How a Small Binder Meets a C39 Peptidase-Family Domain

The target is a cysteine peptidase family C39 domain-containing protein from Pseudomonadota, and the sequence shown may be only one domain of it. Peptidases of this family are best known for trimming leader peptides from bacterial peptides bound for export.

Target sequence: MNFSLSLKRSLPVILQTEVAECGLACLAMVAGFHGHETDLGSLRRRFSVSLKGLSLLDLSRIASVLSLATRPVRIELNDLSKLQTPCILHWELRHYVVLEKVTAKGAYIHDPARGRRMV

Starting binder, 63 residues: SNKIEPLTEDEAKFPGNPSDEEIEAFRRRHPKYYGKGRYVQVLAPIPKDASKEELEEFLKPFQ

Modelled complex:
Amino acid sequence: MNFSLSLKRSLPVILQTEVAECGLACLAMVAGFHGHETDLGSLRRRFSVSLKGLSLLDLSRIASVLSLATRPVRIELNDLSKLQTPCILHWELRHYVVLEKVTAKGAYIHDPARGRRMV
Amino acid sequence: SNKIEPLTEDEAKFPGNPSDEEIEAFRRRHPKYYGKGRYVQVLAPIPKDASKEELEEFLKPFQ
């Protein structure tokens, strides 16, 4: 019975309160998907963020503190459908979003600034 | 066939919310990012305590 509950994992929508917090919001969403519930407020208290936000290196260090393994990589945009989801994208080199899934219609993301949308 | 590549140190340290000027300077250093959305940086967090099978399957596209 409880084994089917793994099919009920969902990717939460977590909205940022400041522009530079998009990386923390994305980590909170991915952690929540994996059952490691945390919120943006507690992450904000534990980890400082500069006005220019977090690098992927910063995010990898924070993820490790949260017991999450990571591997930062780059790919061609056309290969997004090959990624296991959820994963964090540095969208247009401007901000972080979480990739939920890719369909024939496009890529569904959870954007800390705008909520769930398709790109 | 997959073009999944590890990041250089300069790429990994690039800020999350840079200015427009910083993005353009970065693209000059890393031409693979020219063109809207041609290359994208990715991070895939997965629990360290995942089973070997779960970890292998989840990280497969990143190998």

Both the structures and the changes in binding described here are computed; none has been measured.

In its predicted pose, the starting binder lays one strand, residues 39 to 47, between two stretches of the target. Its backbone bonds with the target's Ala69, Val73 and Ile75 on one side and with Ile88 and His90 on the other. Side chains such as the binder's Val42, Leu43 and Pro45 rest on nonpolar target residues. Charge pairs surround this core: the binder's Glu5 and Glu11 with the target's Arg74, Asp20 with Arg94, and Glu22 with Lys52. A tight loop around the binder's Gly16 sits against the target's Lys52, Leu54 and His95. This binder is the first template, and each mutant is compared with the template of its moment.

The first mutant carries tryptophan in place of Asn17 and isoleucine in place of Arg38. Asn17, in the loop before the second helix, touches the target's Val19, shares a backbone bond with Lys52, and uses its side chain to bond to the backbone of Arg94. Arg38 shares a backbone bond with the target's Leu77. The double mutant binds the target worse, probably, so the template stays. Trp17 keeps the Lys52 bond and spreads over Ala20, Arg94 and His95 as well, but the side-chain bond to Arg94 is gone. Ile38 only grazes its neighbors and loses the bond with Leu77. The lost hydrogen bonds may cost more than the extra surface returns.

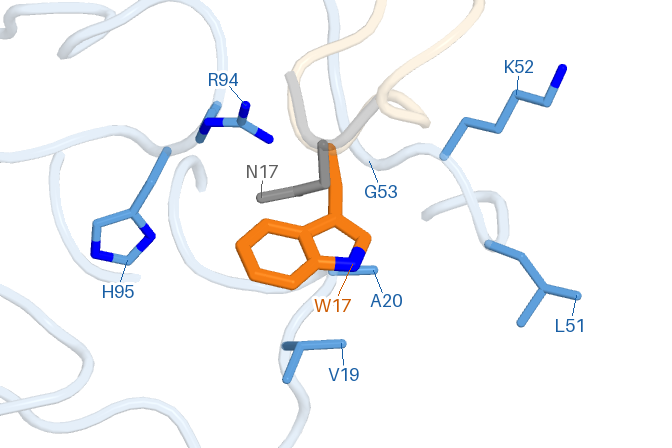
Close-up of tryptophan (orange) in place of Asn17 (gray), with target residues including Val19, Lys52, Arg94 and His95 in blue. Each close-up shows one of several predicted models, with close polar atoms joined by dashes; only those that persist from model to model count as bonds in the text.

The next mutant has leucine in place of Ala12, leucine in place of Phe14, and isoleucine in place of Val40. Ala12, on the first helix, bonds through its backbone to the target's Ser55, Leu56 and Leu57. Phe14 rests on His90, and Val40 pairs with and touches Ile75. The triple mutation, compared with the template, is predicted to preserve affinity for the target, and the template is unchanged. Leu12 adds contact with the target's Pro72, Leu14 adds Leu93, and Ile40 adds Leu77, Leu89 and Trp91. All three swaps keep a nonpolar side chain, which may be why little changes, though the contacts don't show what offsets the gains.

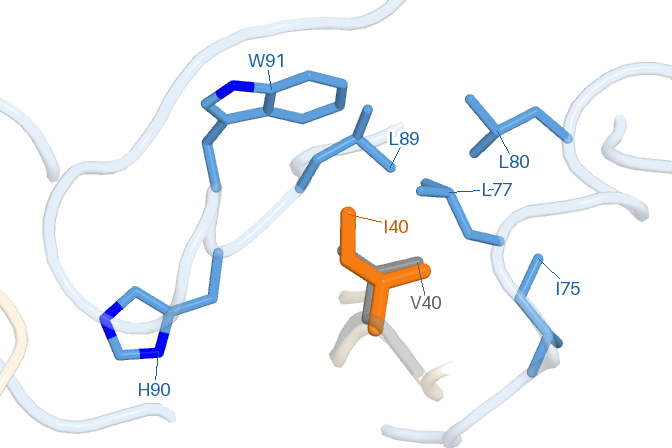
Close-up of isoleucine in place of Val40, with the target's Ile75, Leu77, Leu80, Leu89, His90 and Trp91.

Consider proline in place of Glu22 together with leucine in place of Phe62. Glu22, on the second helix, touches the target's Lys52 and forms a salt bridge with it; Phe62, near the binder's end, has no steady contact. Relative to the template, the predicted affinity of this mutant is lowered, and by a wide margin, so neither mutation is kept. Pro22 merely brushes the target's Arg94, while Leu62 gains contact with Lys82. A likely factor is that proline has no charge to answer Lys52.

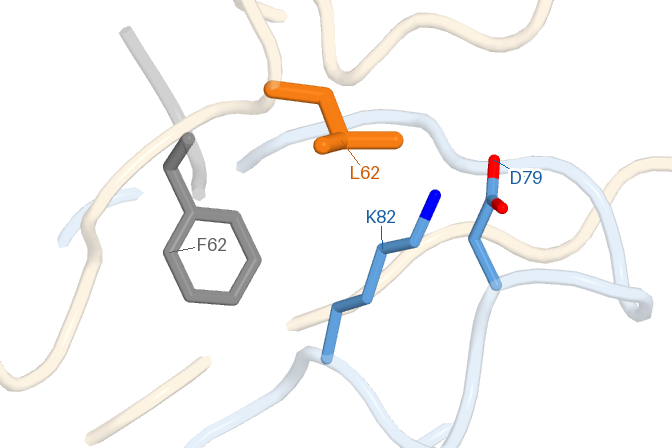
Close-up of leucine in place of Phe62, with the old binder laid onto the new pose and the target's Asp79 and Lys82 drawn.

Another mutant combines aspartate in place of Ser1, leucine in place of Gly37, and alanine in place of Val40. Ser1 and Gly37 have no steady contact, while Val40 pairs with and touches the target's Ile75. After these mutations, the binder is predicted to hold on to the target more loosely than the template does, and the template stands. The whole binder shifts. Asp1 forms a salt bridge with the target's Lys82 but lies near the like-charged Asp79; Leu37 touches Arg74, Ile75 and Glu76; Ala40 now pairs with Val73 and touches Leu83. Alanine's smaller nonpolar surface may anchor the strand less well, but the three effects can't be separated.

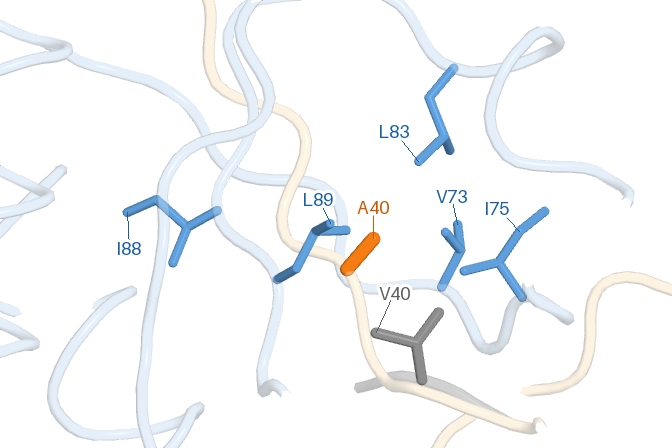
Close-up of alanine in place of Val40, with the old binder laid onto the new pose and the target's Val73, Ile75, Leu83, Ile88 and Leu89 drawn.

The tight loop comes next: aspartate in place of Phe14, asparagine in place of Gly16, and isoleucine in place of Asn17. Phe14 lies on the target's His90. Gly16 makes backbone bonds with Lys52, Leu54 and His95, and its backbone also bonds to His90. Asn17 holds Val19, Lys52 and the backbone of Arg94. What this triple mutant does to predicted binding, relative to the template, is reduce it greatly; the template remains. The prediction gives no trustworthy placement for the mutant, so no new contacts can be described. One possible reason is that any side chain at position 16 crowds a loop that fits closely as glycine.

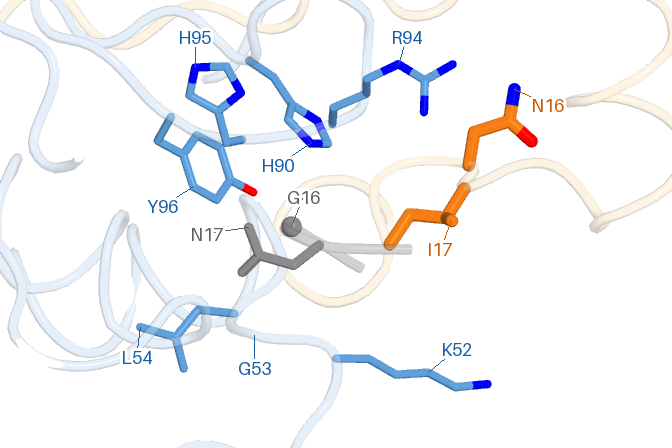
Close-up of asparagine in place of Gly16 and isoleucine in place of Asn17, with the mutant laid onto the earlier design's pose and target residues including Lys52, Leu54, His90, Arg94 and His95 drawn.

Now tyrosine replaces both Thr8 and Phe62. Thr8 just grazes the target's Arg74, and Phe62 has no lasting contact. Versus the template, the double mutant is probably an equally good binder, and it isn't carried forward. Tyr8 still only grazes Arg74, while Tyr62 reaches the target's Arg71, Val73 and Leu83. These added contacts lie away from the central strand and may contribute little.

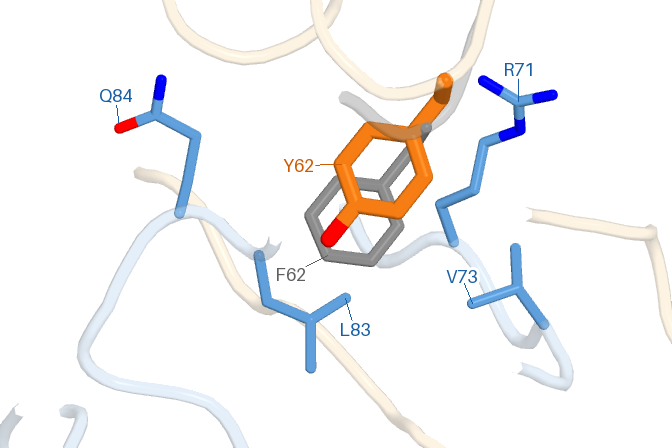
Close-up of tyrosine in place of Phe62, with the target's Arg71, Val73, Leu83 and Gln84.

Two strand positions change together: leucine in place of Tyr39 and proline in place of Gln41. Tyr39 touches the target's Arg74, Ile75 and Glu76 and hydrogen-bonds to Glu76. Gln41 touches Leu56 and Leu93 and bonds to His90 through both backbone and side chain. This mutant binds the target better, probably, and becomes the new template. Leu39 keeps Arg74 and Glu76. Pro41 keeps the backbone bond with His90 and rests on His90 and Leu93. Two side-chain hydrogen bonds vanish, so they seem dispensable here; a rigid, nonpolar proline may suit this spot, though the pair doesn't show which mutation helps.

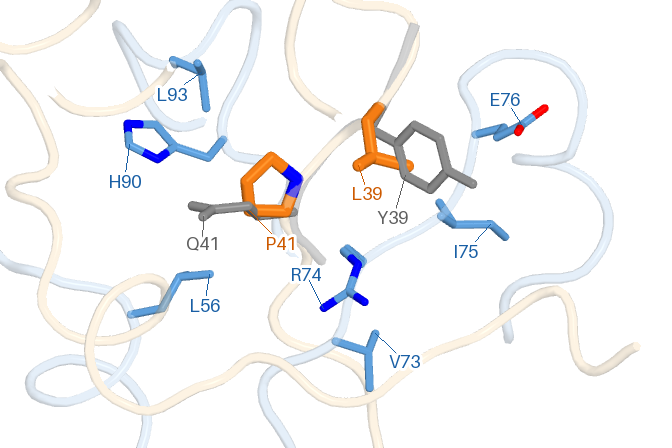
Close-up of proline in place of Gln41 and leucine in place of Tyr39, with the target's Leu56, Val73, Arg74, Ile75, Glu76, His90 and Leu93.

With that template, valine goes in place of Gly37 and asparagine in place of Leu43. Gly37 grazes the target's Leu77. Leu43, mid-strand, touches Leu59, Ser60, Thr70, Pro72 and Ile88 and shares a backbone bond with Ile88. The double mutation, compared with the template, is predicted to reduce affinity for the target severely, so the template stays. Val37 makes only glancing contacts. Asn43 loses the Ile88 bond and its old neighbors, brushing residues such as the target's Ala69 and Cys87 instead. A polar side chain probably suits this largely nonpolar site poorly.

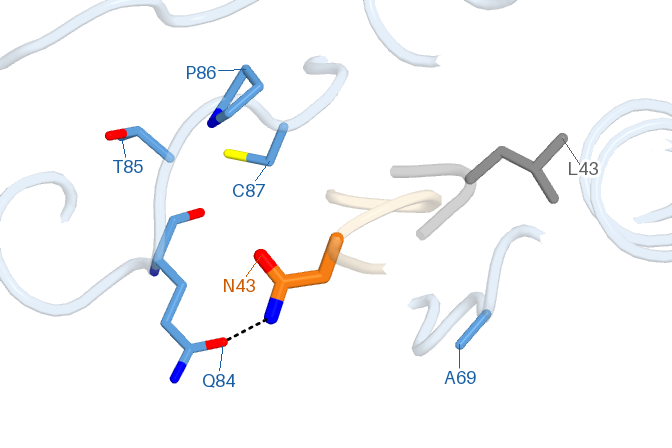
Close-up of asparagine in place of Leu43, with the old binder laid onto the new pose and the target's Ala69, Gln84, Thr85, Pro86 and Cys87 drawn.

Consider leucine in place of Ala12 with glutamate in place of Asp20. Ala12 offers its backbone bonds to the target's Ser55, Leu56 and Leu57; Asp20 forms a salt bridge with Arg94. Relative to the template, the predicted affinity of this mutant is lowered, and the template is kept. Yet Leu12 retains those bonds and adds Pro72, and Glu20 retains its salt bridge. Elsewhere, the binder's Ile4 loses touch with Leu83 and Leu7 loses a backbone bond with Pro72. The contacts at the mutated positions don't explain the decline.

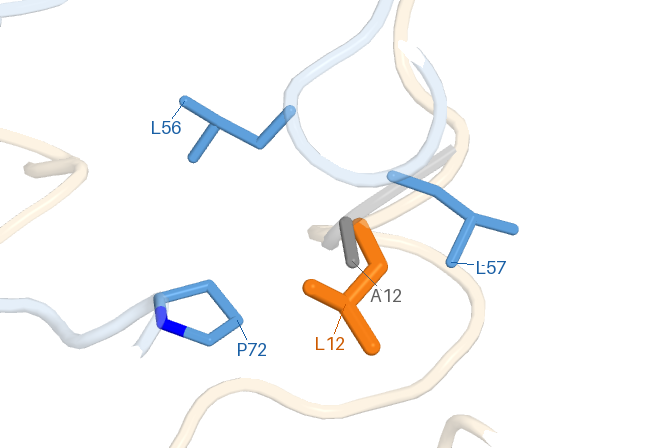
Close-up of leucine in place of Ala12, with the target's Leu56, Leu57 and Pro72.

Leucine in place of Ala12 returns, this time with leucine in place of Ile46. Ala12 has the same backbone bonds as before, and Ile46 pairs with the target's Ala69 while touching Ala69, Thr70 and Arg71. After these mutations, the binder is predicted to hold on to the target about as tightly as the template does, and the template doesn't change. Leu12 again reaches Pro72, and Leu46 reproduces every contact of Ile46. The two side chains are alike in size and polarity, which fits the even result.

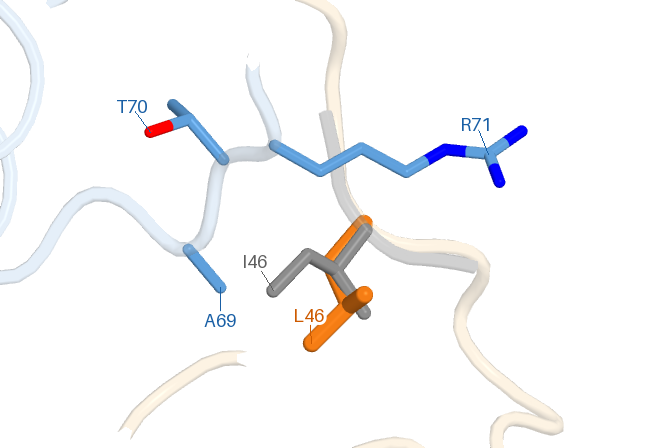
Close-up of leucine in place of Ile46, with the target's Ala69, Thr70 and Arg71.

The next mutant has glutamate in place of Ala25, tyrosine in place of Leu39, and leucine in place of Pro45. Ala25 touches nothing on the target. Leu39 lies on Arg74 and Glu76, and Pro45, in this template's pose, touches only Gln84. What the triple mutant does to predicted binding, relative to the template, is improve it, and it becomes the new template. Leu45 now meets the target's Val30, Leu68, Thr70, Cys87 and Ile88. Tyr39 regains Ile75, and Glu25 still touches nothing. Leucine's fit to a nonpolar patch is a plausible source of the gain, but it isn't tested alone.

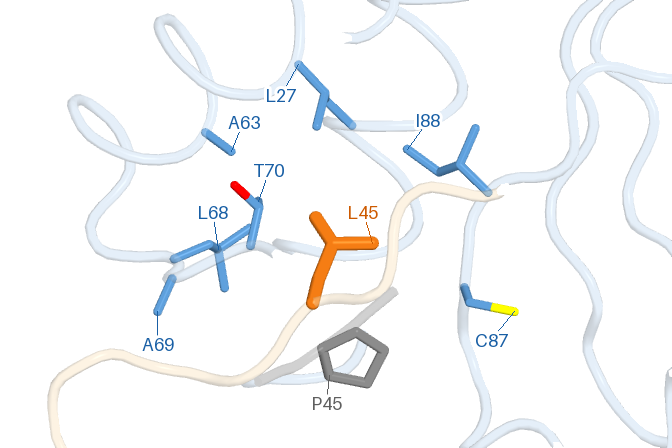
Close-up of leucine in place of Pro45, with the target's Leu27, Ala63, Leu68, Ala69, Thr70, Cys87 and Ile88.

On this template, aspartate goes in place of Thr8, leucine in place of Ala12, and glutamate in place of Asp20. Thr8 grazes the target's Arg74, Ala12 bonds through its backbone as before, and Asp20 pairs with Arg94. Versus the template, the triple mutant is probably an equally good binder, and it is set aside. Asp8 has no steady contact, Leu12 adds Pro72, and Glu20 keeps its salt bridge. The binder's Leu7 loses its backbone bond with Pro72, so small gains and losses may cancel.

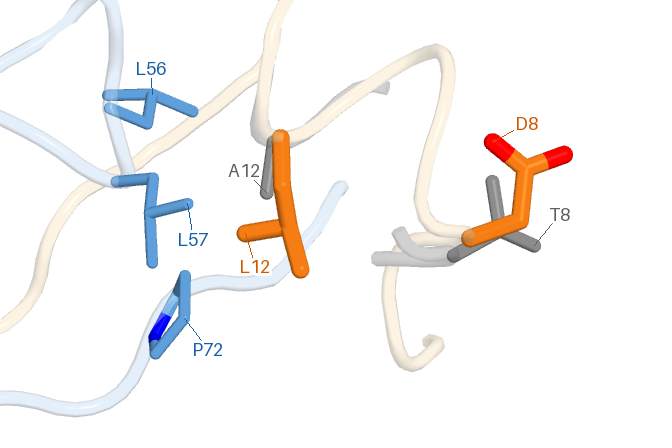
Close-up of leucine in place of Ala12 and aspartate in place of Thr8, with the target's Leu56, Leu57 and Pro72.

Leucine in place of Ala12 now comes with alanine in place of Pro18. Ala12 makes its usual backbone bonds, and Pro18, just before the second helix, touches the target's Leu93 and Arg94. This mutant binds the target better, probably, and becomes the new template. Leu12 once more adds Pro72, while Ala18 gives up both old contacts and only grazes Lys52. The contacts don't explain why losing them should be harmless or helpful, and the gain belongs to the pair.

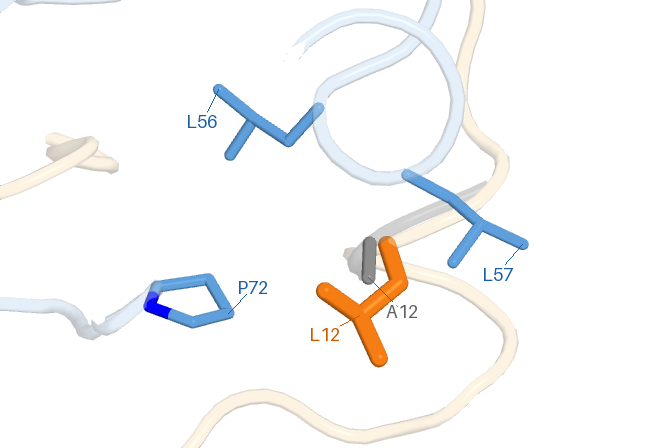
Close-up of leucine in place of Ala12, with the target's Leu56, Leu57 and Pro72.

The tight loop is revisited with arginine in place of Gly16 and tyrosine in place of Asn17. Gly16 holds the target's Lys52, Leu54, His90 and His95 through its backbone; Asn17 holds Val19, Lys52 and the backbone of Arg94. The double mutation, compared with the template, is predicted to reduce affinity for the target, and the template stays. Arg16 reaches Cys22, Gly53 and Tyr96, and its side chain bonds to His95 and to Arg94's backbone. Tyr17 bonds to the backbones of Val19 and Ala20. However, Gly16's backbone bonds to Leu54, His90 and His95 are lost, and large side chains may disturb the loop's close fit.

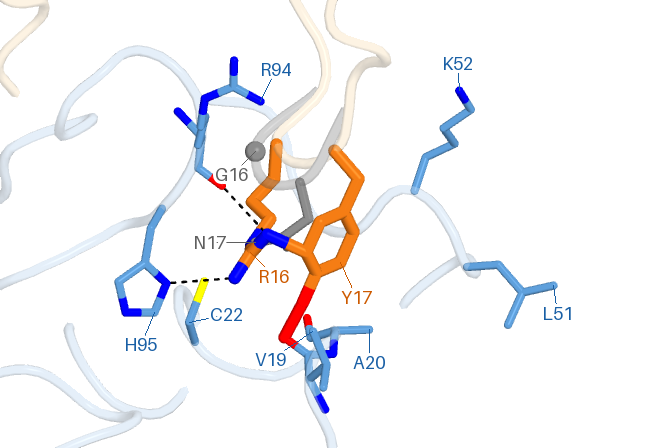
Close-up of arginine in place of Gly16 and tyrosine in place of Asn17, with target residues including Val19, Ala20, Cys22, Lys52, Arg94 and His95.

Consider lysine in place of Gly37, glutamine in place of Pro41, and phenylalanine in place of Ile46. Gly37 grazes the target's Glu76, Pro41 pairs with His90 and touches Leu93, and Ile46 pairs with Ala69. Relative to the template, the predicted affinity of this mutant is lowered, so nothing is carried forward. Lys37 finds no steady partner. Gln41 recovers Leu56 and the side-chain bond to His90, and Phe46 touches Ala69. The recovered bond evidently doesn't rescue the mutant, perhaps because proline's stiffness suits position 41, but the other two mutations may share the blame.

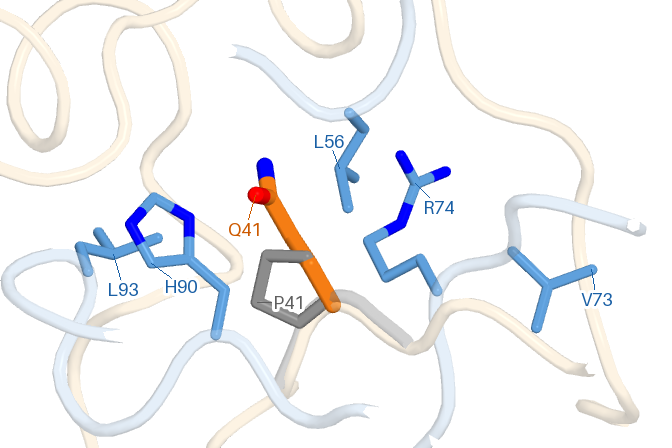
Close-up of glutamine in place of Pro41, with the target's Leu56, Val73, Arg74, His90 and Leu93.

Glutamate in place of Asp20 is next paired with isoleucine in place of Val40. Asp20 forms its salt bridge with the target's Arg94; Val40 pairs with Ile75 and touches Leu77. After these mutations, the binder is predicted to hold on to the target about as tightly as the template does, and the template is retained. Glu20 keeps the salt bridge, and Ile40 adds contact with Ile75, His90 and Trp91. Both swaps preserve the character of the side chain, charged or nonpolar, which may explain the small effect.

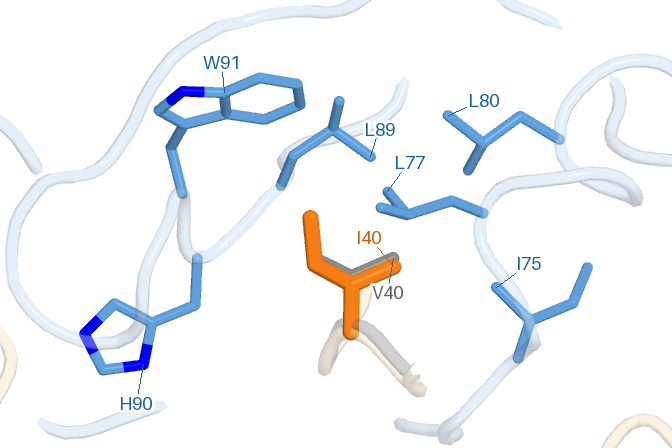
Close-up of isoleucine in place of Val40, with the target's Ile75, Leu77, Leu80, Leu89, His90 and Trp91.

Another mutant has methionine in place of Leu12 and lysine in place of Leu43. Leu12 touches the target's Pro72 besides making its backbone bonds; Leu43 touches Leu59, Thr70 and Pro72 and pairs with Ile88. What this mutant does to predicted binding, relative to the template, is reduce it drastically, and the template stands. Met12 keeps Leu12's contacts and adds side-chain contact with Leu56 and Leu57. Lys43 keeps the Ile88 pairing and bonds to Ser60 and to Leu56's backbone, but leaves Leu59 and Pro72. Placing a charge at a mostly nonpolar site is the likelier cost.

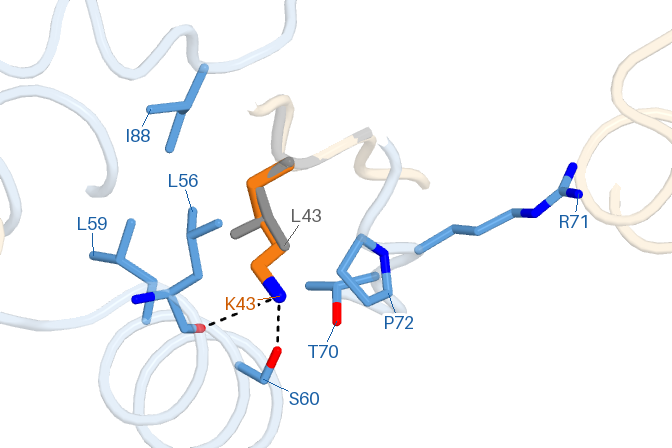
Close-up of lysine in place of Leu43, with the target's Leu56, Leu59, Ser60, Thr70, Arg71, Pro72 and Ile88.

Next come alanine in place of Val42 and phenylalanine in place of Leu45. Val42 pairs with the target's Val73 and touches Leu83, Cys87 and Leu89; Leu45 covers Val30, Leu68, Thr70, Cys87 and Ile88. Versus the template, the double mutant is probably the weaker binder, and the template stays. Ala42 keeps its backbone bond but loses all three side-chain contacts. Phe45 keeps every neighbor and adds Leu27 and Ala63. The nonpolar contact lost at position 42 is a reasonable suspect, though a tight fit for the larger ring can't be excluded.

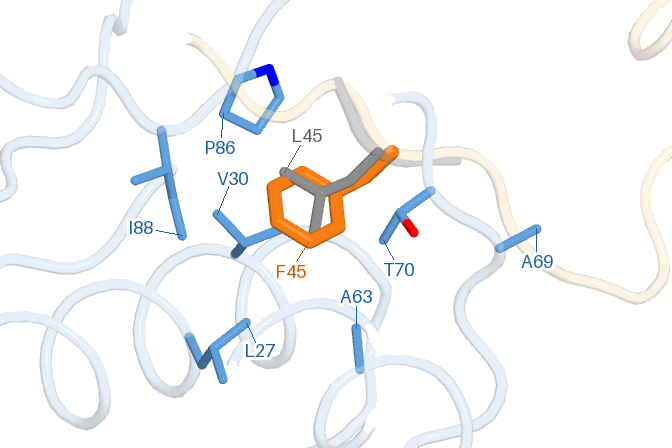
Close-up of phenylalanine in place of Leu45, with the target's Leu27, Val30, Ala63, Ala69, Thr70, Pro86 and Ile88.

Alanine in place of Arg27 joins histidine in place of Phe62. Arg27, on the second helix, touches the target's Leu93, and Phe62 in this template touches Arg71 and Val73. This mutant binds the target worse, probably, and the template is unchanged. Ala27 reaches nothing, and His62 only grazes Arg71. Both positions lose contact, which may account for the decline, but their shares are unknown.

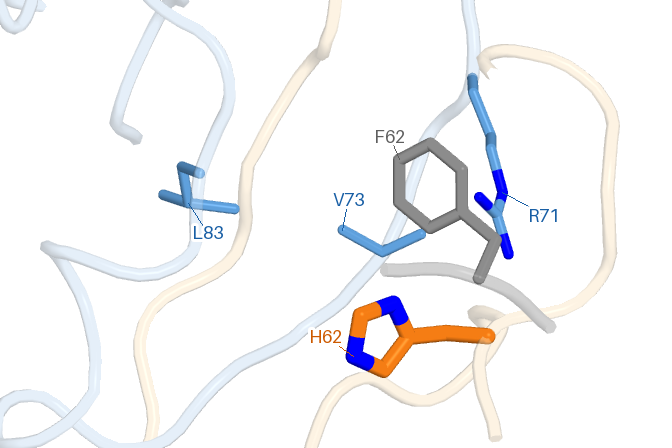
Close-up of histidine in place of Phe62, with the target's Arg71, Val73 and Leu83.

That was the last mutant, so the overall best is the template formed when Leu12 and Ala18 came in. It differs from the start by Leu12, Ala18, Glu25, Pro41 and Leu45; Tyr39 has changed and changed back. It is predicted to bind far better than the starting design.

Final binder: SNKIEPLTEDELKFPGNASDEEIEEFRRRHPKYYGKGRYVPVLALIPKDASKEELEEFLKPFQ

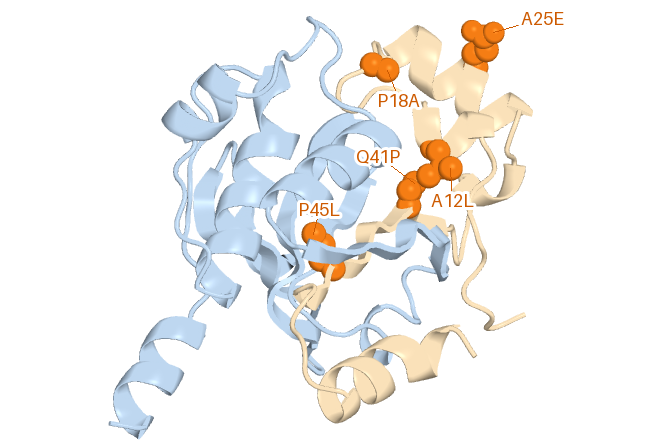
The whole final complex, with the target in pale blue, the binder in pale orange, and the side chains that differ from the start as orange spheres.

What does this target want from a binder? The predictions favor a central strand that bonds along both of the target's neighboring stretches and turns nonpolar side chains toward it. Position 43 looks most demanding: leucine suits the site near the target's Leu59, Thr70, Pro72 and Ile88, and both mutants with a polar or charged replacement fall far behind. Leucine at 45 and valine at 42 are favored for nonpolar contact, though each was tested only in company. Position 40 accepts valine or isoleucine, while alanine appears only in a weaker mutant. Proline at 41 is favored over glutamine, again with other mutations present.

Around the strand, keep Gly16 and Asn17: every mutant that alters either is predicted to be weaker, even when larger side chains gain contacts. Keep an acidic residue at 20 to face the target's Arg94; aspartate and glutamate both form that salt bridge. Glu22 is the sensible choice opposite Lys52, and proline there is best avoided. Leucine at 12 reliably touches Pro72, but its mutants range from weaker to stronger, so expect no sure gain from it. Above all, don't judge a mutation by added contacts alone; what it takes away from the strand or the tight loop may matter more.